Substitutions in a minibinder designed against a thioesterase

The target is a thioesterase superfamily protein from Alphaproteobacteria.

Target sequence: MTDDLLEETLLPVPDGYEQMNWSRGFGRQIGPLYERQGEGQAYSRAFRVEEHHTNGMGNCHGGMLMAFADTAFGHAVTVAHHRYWVTVRLLTDFVSAAHLGDWVEGSAEITGEEDGFITVSGKIWVGERTVMTGSGVFKALGERP

Starting binder: HFSIEQYDEFEEEMKEEHGLSDEEFNEAFHEMIQMLGIDDDDPDELFSLSYEEMKEAFKEAVEKARR

Predicted starting complex, target first:
Amino acid sequence: MTDDLLEETLLPVPDGYEQMNWSRGFGRQIGPLYERQGEGQAYSRAFRVEEHHTNGMGNCHGGMLMAFADTAFGHAVTVAHHRYWVTVRLLTDFVSAAHLGDWVEGSAEITGEEDGFITVSGKIWVGERTVMTGSGVFKALGERP
Amino acid sequence: HFSIEQYDEFEEEMKEEHGLSDEEFNEAFHEMIQMLGIDDDDPDELFSLSYEEMKEAFKEAVEKARR
């Protein structure tokens, strides 16, 4: 009942996700992270909750969820505008916990733009359960090639 | 130090100083990010530079992009 279940739960990256190449610094420490491109501007980012993400009690640390939200919501700017960006504001509500072994997904949509400031509305979830909702403000910088 | 509020001024000043179109500015900006070793989509590290340091980095990027 023990080892077989653990190995079954370690495994699959859901179809369409590819590991992000964040190989240094903070991005490396919070990883591995994954991303999946959908149709048009649709996308999601994701991670599997592992021990290093947890508070030691089997729940994903709130700080990890915030770090993930920053990159998952900001990516809406990359997808929609193809620009570098920096975070101006990230406001979130913690709705429910993510647990060790959960596949956590996140995405956002553009809600507005004024003077290079781009607003988004985002959500983080596990399956059908909402973990976090939020909004972000990002300042768009130069375009990416 | 360089701030978010100064970004629009920086962009316009660099386009005027170097005679750049919007497209040329973006190419040089990307080159500057690469030269500084900033490799994620959130280049917060830029804001550790002064405005003058940003201008110097951008100038070097313009010269490199034109090669």

Every structure and effect described here is a computed prediction, not a measurement.

The first mutant makes the substitution P43->V in a binder loop, where the proline rests against target Y84 and L141. It is predicted to improve binding. Valine keeps the contact with Y84, gives up L141 and forms a backbone-to-backbone hydrogen bond with target W85. Proline has no amide hydrogen to donate, so supplying one probably lets the loop pair with this target strand. The mutant becomes the reference, the best design so far, on which new mutants are built and against which they are judged.

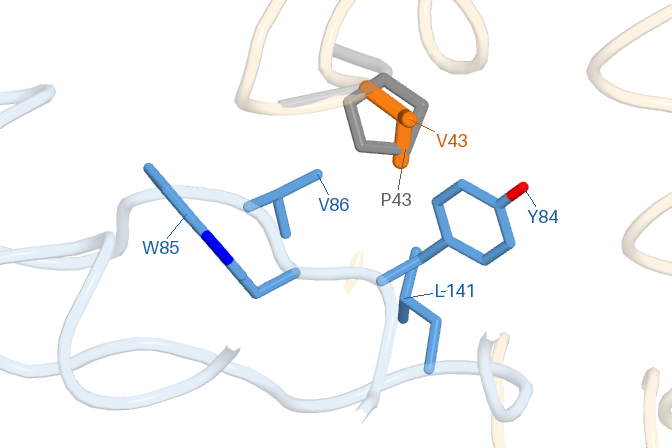
P43->V near target Y84, W85, V86 and L141, with the old side chain gray, the new one orange and target residues blue. Here and below, any dashes link polar atoms that lie close in one sampled model; a bond that most other predictions lack is treated as absent in the text.

I4->V shortens a side chain in the binder's first helix that touches target V86, F117 and K139. The substitution is predicted to be harmless, but brings no gain and is not kept. Valine trades V86 for target V88, while binder D42 picks up a hydrogen bond to target T87. This patch seems to accept either branched hydrophobic residue.

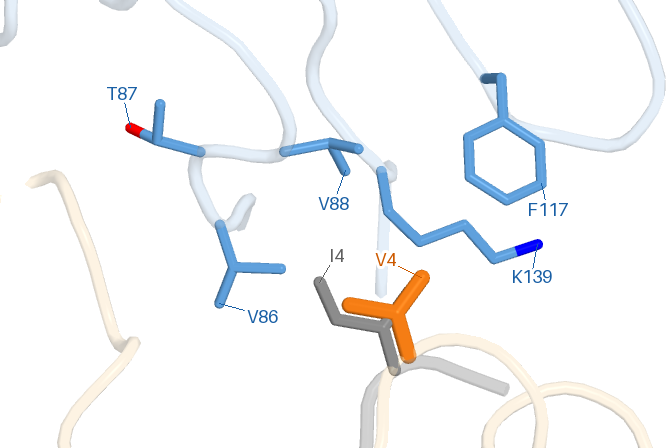
I4->V beside target V86, V88, F117 and K139.

In the binder's third helix, L46->R replaces a leucine that only grazes target L141. By the model, this mutant is much less likely to bind, and it is dropped. Arginine finds no lasting partner on the target, and binder D44 now lies near the like-charged target D70. So small a lost contact hardly explains the effect. Leucine may instead support the binder's own fold, in a place unsuited to a charge.

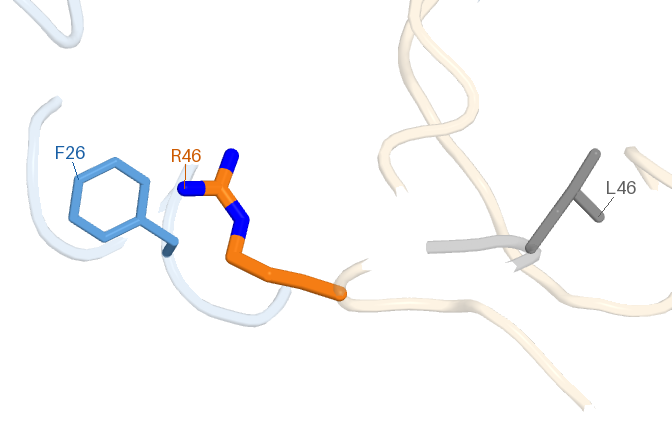
L46->R with target F26, the old binder overlaid on the new pose.

D42->I changes a binder loop aspartate that lies against target W85 and close to the negative charge of target D70. The mutant comes out level in the prediction, so D42 stays. Isoleucine still touches W85, binder D40 gains a hydrogen bond to target W22, and binder D41 settles against target T78 and R144. Any relief from charge repulsion may be offset by placing a hydrophobic group in polar surroundings.

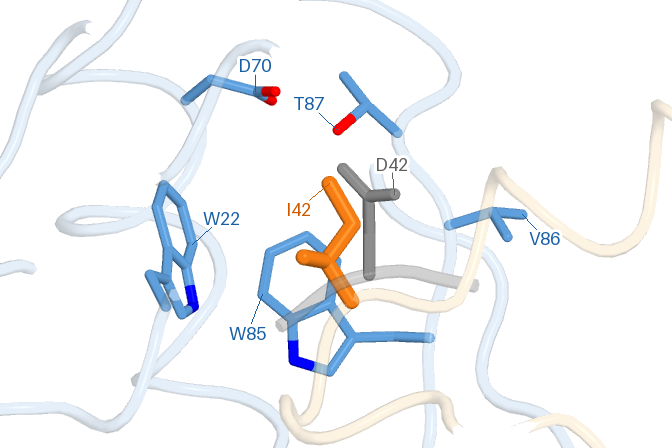
D42->I with target W22, D70, W85 and T87.

I38->E puts an acid into the same loop, where isoleucine makes only glancing contact with target R24. Predicted binding is essentially unchanged, and the reference stands. The glutamate forms no salt bridge with R24, nor any other stable target contact. An opposite charge nearby does not guarantee that a pair will form.

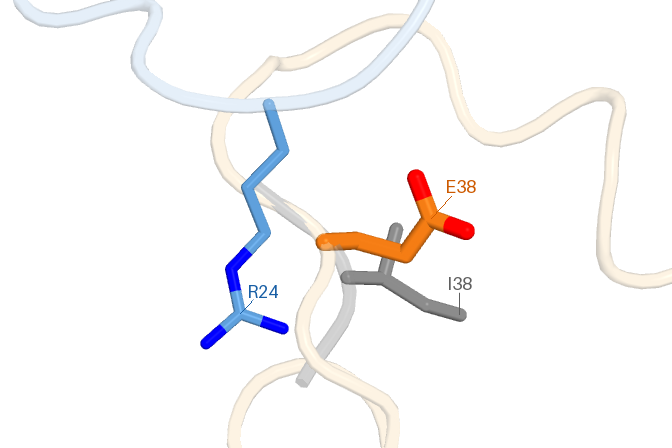
I38->E near target R24.

E45->D shortens an acid in the binder's third helix that forms a salt bridge with target R24. The model finds this mutant about as likely to bind as the reference, and it is not adopted. Aspartate loses the bridge, which suggests that the pair contributes little, as is common for salt bridges that compete with water.

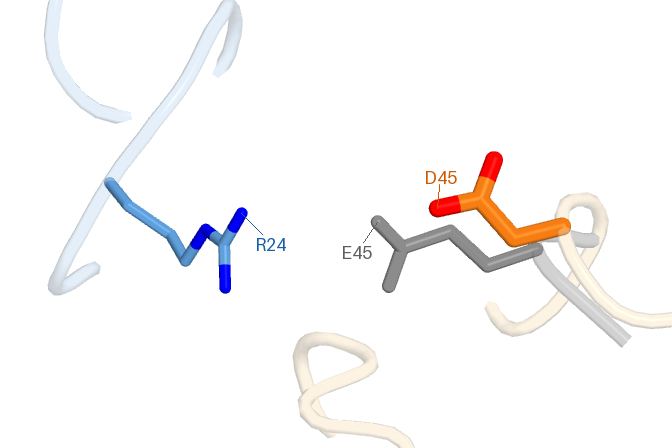
E45->D near target R24.

F29->D replaces a ring in the binder's second helix that sits against target Y84, L141 and G142. It is expected to reduce affinity sharply and is discarded. Aspartate merely brushes Y84 and G142. Farther away, binder I4 leaves target F117, and binder N26 loses its hydrogen bond to the backbone of target E143. A short, charged side chain probably cannot cover this largely nonpolar surface.

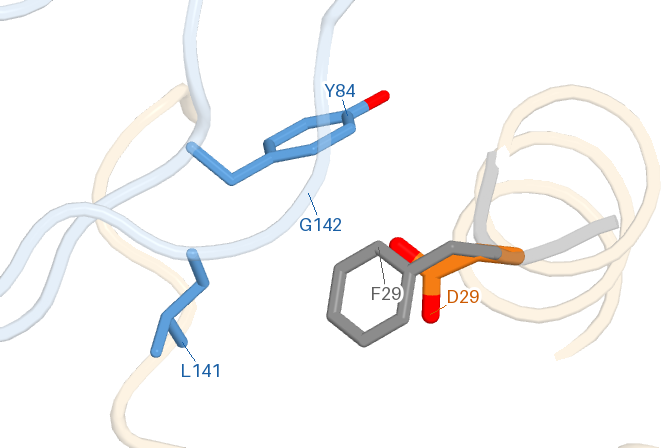
F29->D with target Y84, L141 and G142.

N26->S + F47->L alters two binder helices. N26, in the second, touches target E143 and hydrogen-bonds to its backbone, while F47, in the third, touches target V86. Together the substitutions are predicted to be neutral, and neither is kept. Serine stays against E143 without the hydrogen bond, and leucine makes no consistent target contact. Binder D44 gains a hydrogen bond to the backbone of target T87, though it also approaches target D70. Gains and losses may cancel, but the two substitutions cannot be judged separately.

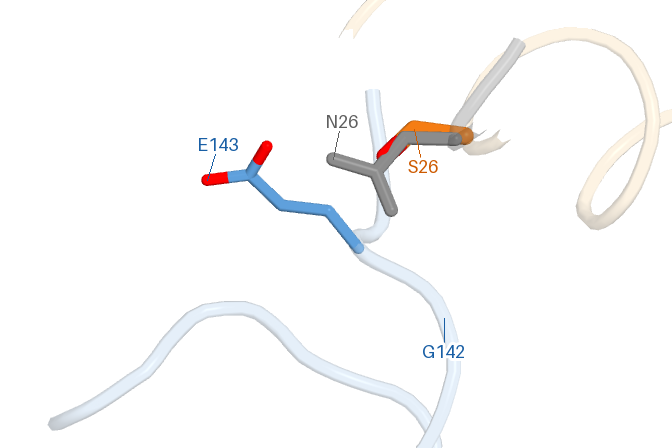
N26->S beside target G142 and E143.

F29->T places a small, uncharged, branched residue where the binder's ring meets target Y84, L141 and G142. The mutant comes out far behind in the prediction, and F29 stays. Threonine has no stable hold on the target, and binder Y7 loses its hydrogen bond to the backbone of G142. Binder V43 now reaches L141, evidently without making up the loss. Since threonine is neutral, charge alone is unlikely to explain the earlier aspartate result.

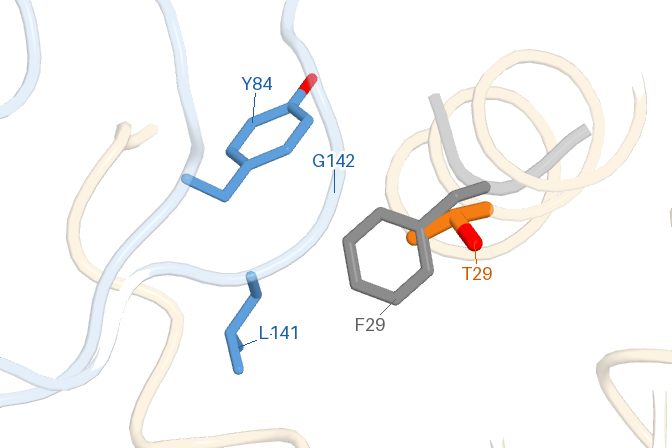
F29->T with target Y84, L141 and G142.

With F29->S, a still smaller polar residue replaces the ring over that same target patch. This is predicted to impair binding severely and is also set aside. Serine makes no persistent target contact, binder I4 leaves target F117, and binder Y7 and N26 lose their hydrogen bonds to the target backbone. The ring appears both to fill space and to hold other parts of the interface in position.

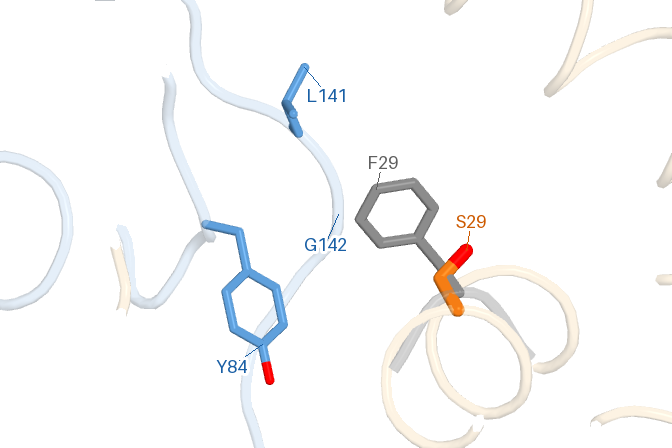
F29->S with target Y84, L141 and G142.

N26->R introduces a positive charge where the binder's asparagine touches target E143 and bonds to its backbone. The substitution is predicted to be very harmful, so the reference is unchanged. Arginine does form a salt bridge with E143, but the backbone hydrogen bond is gone. Serine also lost that bond, in a double mutant with no net penalty, so the contacts do not explain the drop well. Arginine may simply be too bulky here.

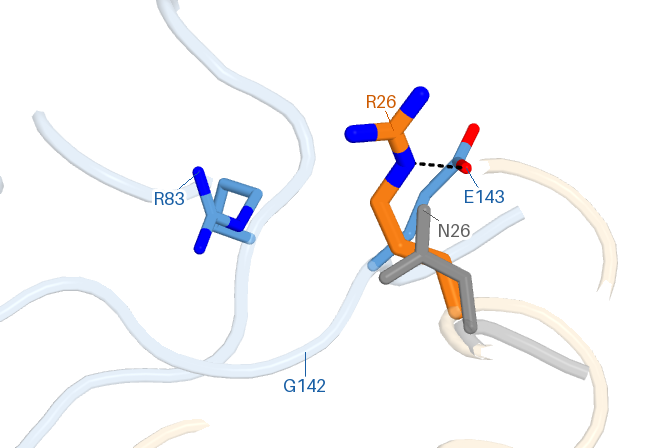
N26->R with target R83, G142 and E143.

D39->E lengthens a binder loop acid. In the starting design it pairs with target R24, but in the reference it hydrogen-bonds to the side chain and backbone of target S23. The substitution is expected to enhance affinity, and E39 joins V43 in the new reference. Glutamate preserves the bonds to S23, and binder D41 moves against target T78. That contact also appears in mutants that fare badly, so it is a poor explanation. Perhaps the extra methylene lets the loop reach S23 with less strain.

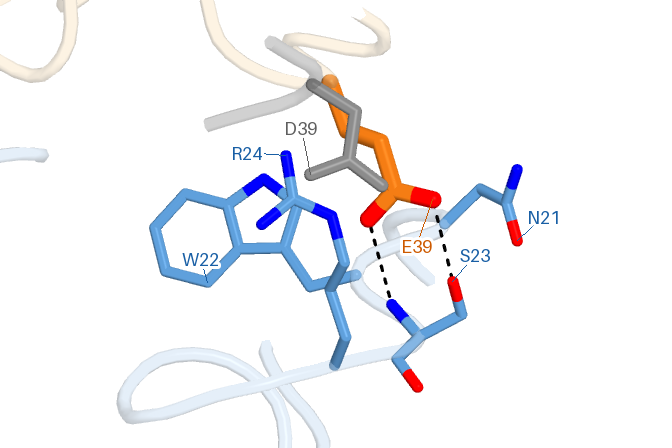
D39->E beside target N21, W22, S23 and R24.

V43->F enlarges the binder loop residue that touches target Y84 and pairs with the backbone of target W85. This mutant is less likely to bind, by the model, and valine is retained. The ring contacts both Y84 and W85, but the backbone hydrogen bond disappears. Binder D41 also shifts, giving up hydrogen bonds to target H75 and T78 in favor of target T71. The larger side chain seems to push the loop out of register.

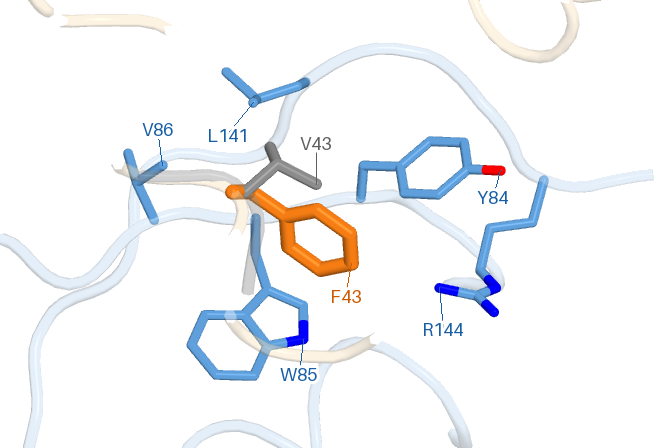
V43->F with target Y84, W85, L141 and R144.

D42->V removes the binder acid that lies against target W85 and near target D70. It is predicted to impair binding and is not carried forward. Valine keeps the W85 contact, and binder E39 draws closer to target S23, so the contacts show no obvious defect. Isoleucine brought no gain here in an earlier reference, and together the results suggest that trading this charge for a branched hydrophobic residue is unprofitable.

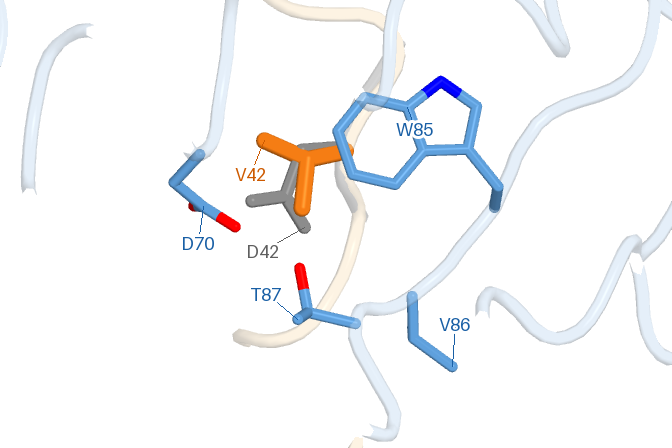
D42->V with target D70, W85, V86 and T87.

D40->T + D42->E changes two binder loop acids, the first touching target W22 and the second lying by target W85 and D70. The pair comes out ahead in the prediction, and both enter the reference. Threonine still touches W22. Glutamate remains against W85 and near D70 while adding a hydrogen bond to target T87, and binder E39 now nestles against target W22 and S23. Longer reach at position 42 or less crowding of negative charge in the loop could be responsible, but neither substitution is tested alone.

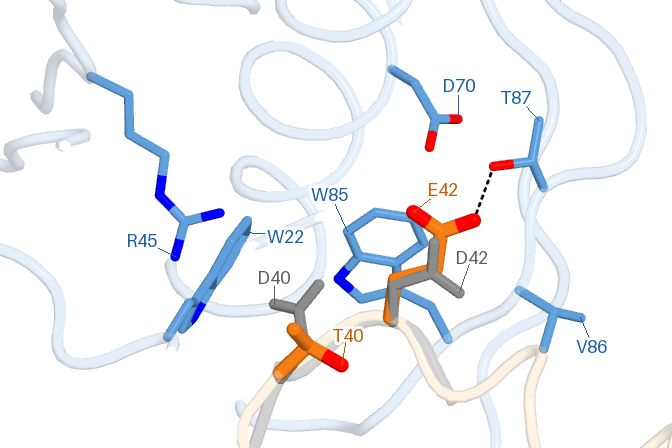
D40->T + D42->E with target W22, D70, W85 and T87.

H30->V + I33->M alters the binder's second helix. Both original residues touch target Y84, and H30 also hydrogen-bonds to it and contacts target P145. A large loss of affinity is expected, and the pair is rejected. Methionine still meets Y84, but valine retains only P145, and binder E39 loses its close fit against target W22 and S23. Losing the histidine's hold on Y84 is a plausible cause, although methionine may share the blame.

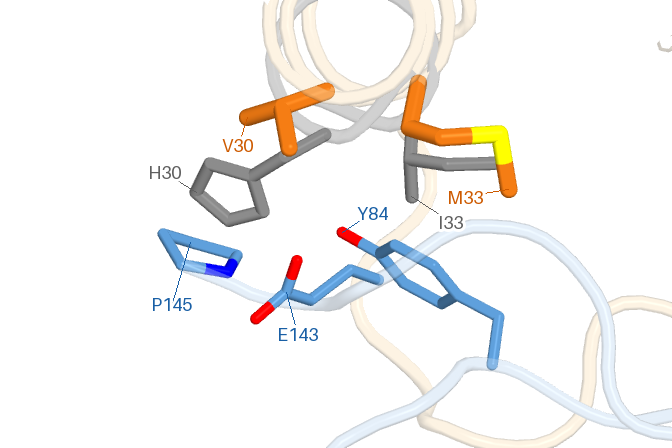
H30->V + I33->M with target Y84, E143 and P145.

In D41->P + F47->K, the binder's loop aspartate is a residue that forms a salt bridge with target R45, hydrogen-bonds to target H75, T78 and W85, and touches target R144. Binder F47 rests on target V86. The combination is predicted to be harmful and is not kept. Proline retains contact with T78 and R144 and the backbone pairing with W85, but loses the salt bridge and side-chain hydrogen bonds. Lysine still touches V86 and bonds to the backbone of target T87. The lost polar network probably outweighs the gains, though the two effects are not separated.

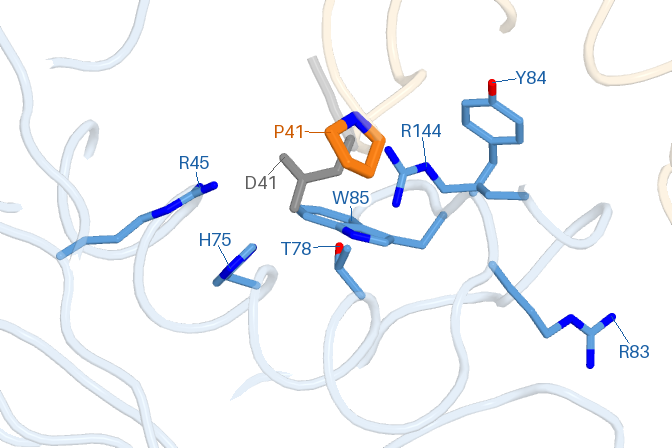
D41->P with target R45, H75, T78, W85 and R144.

I4->V returns in the current reference, where the binder's isoleucine touches target V86, V88, F117 and K139. Expected affinity hardly moves, and isoleucine stays. Valine holds only F117 and K139, suggesting that this residue's contacts with V86 and V88 are dispensable.

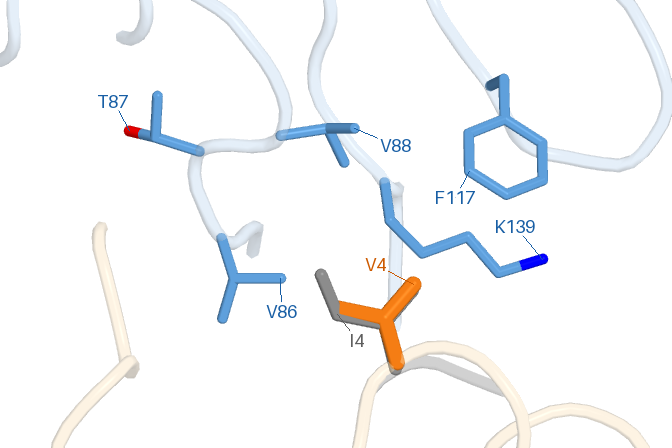
I4->V beside target V86, V88, F117 and K139.

F29->R + F47->I replaces the binder ring over target Y84, L141 and G142 along with the one on target V86. The model makes this mutant far less likely to bind, and it is discarded. Arginine only skims L141 and G142, isoleucine has no settled target contact, and binder Y7 and N26 lose their hydrogen bonds to the target backbone. The resemblance to the single substitutions at position 29 suggests that a long, charged side chain cannot stand in for the ring, though F47->I may contribute.

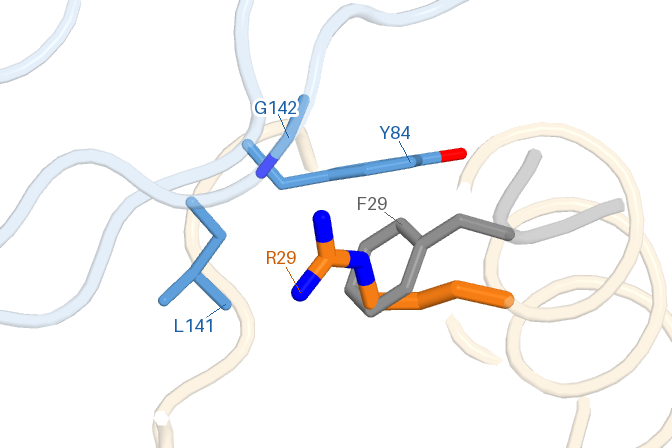
F29->R with target Y84, L141 and G142.

The best design overall carries P43->V + D39->E + D40->T + D42->E, all in one loop. It comes out far ahead of the starting binder in the prediction, and its interface is modelled with confidence.

Final binder: HFSIEQYDEFEEEMKEEHGLSDEEFNEAFHEMIQMLGIETDEVDELFSLSYEEMKEAFKEAVEKARR

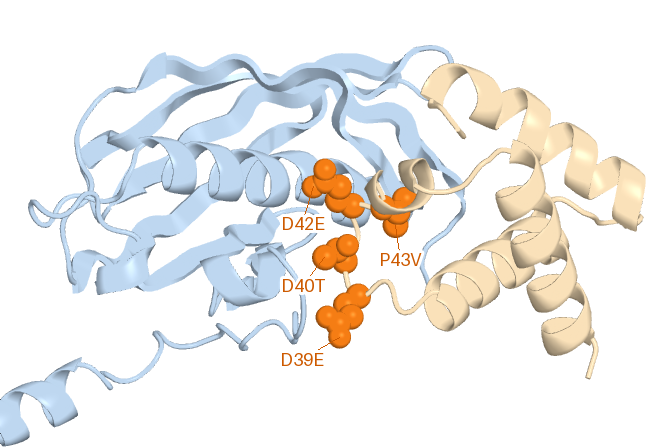
The final complex, with the target pale blue, the binder pale orange and side chains that differ from the start shown as orange spheres.

Against this target, the predictions favor a large hydrophobic ring at binder position 29, covering target Y84, L141 and G142. Around it, binder H30 and I33 hold Y84 and are best kept together, while binder Y7 and N26 hydrogen-bond to the target backbone. Either isoleucine or valine serves at binder position 4, by target F117 and K139.

In the binder loop, the predictions favor a compact residue with a free backbone amide at position 43, to pair with target W85, and an aspartate at 41 for the polar site around target R45, H75 and T78. They also prefer glutamate at 39, facing target S23, and threonine at 40 combined with glutamate at 42. Side-chain contacts with target R24 from binder positions 38 and 45 appear to matter little.

The predictions disfavor small polar or charged residues at binder position 29, arginine at 26 or 46, a bulky ring at 43 and valine at 42. Preserving the nonpolar cover and the loop's fit along the target strand seems to count for more than adding a salt bridge or removing a like charge.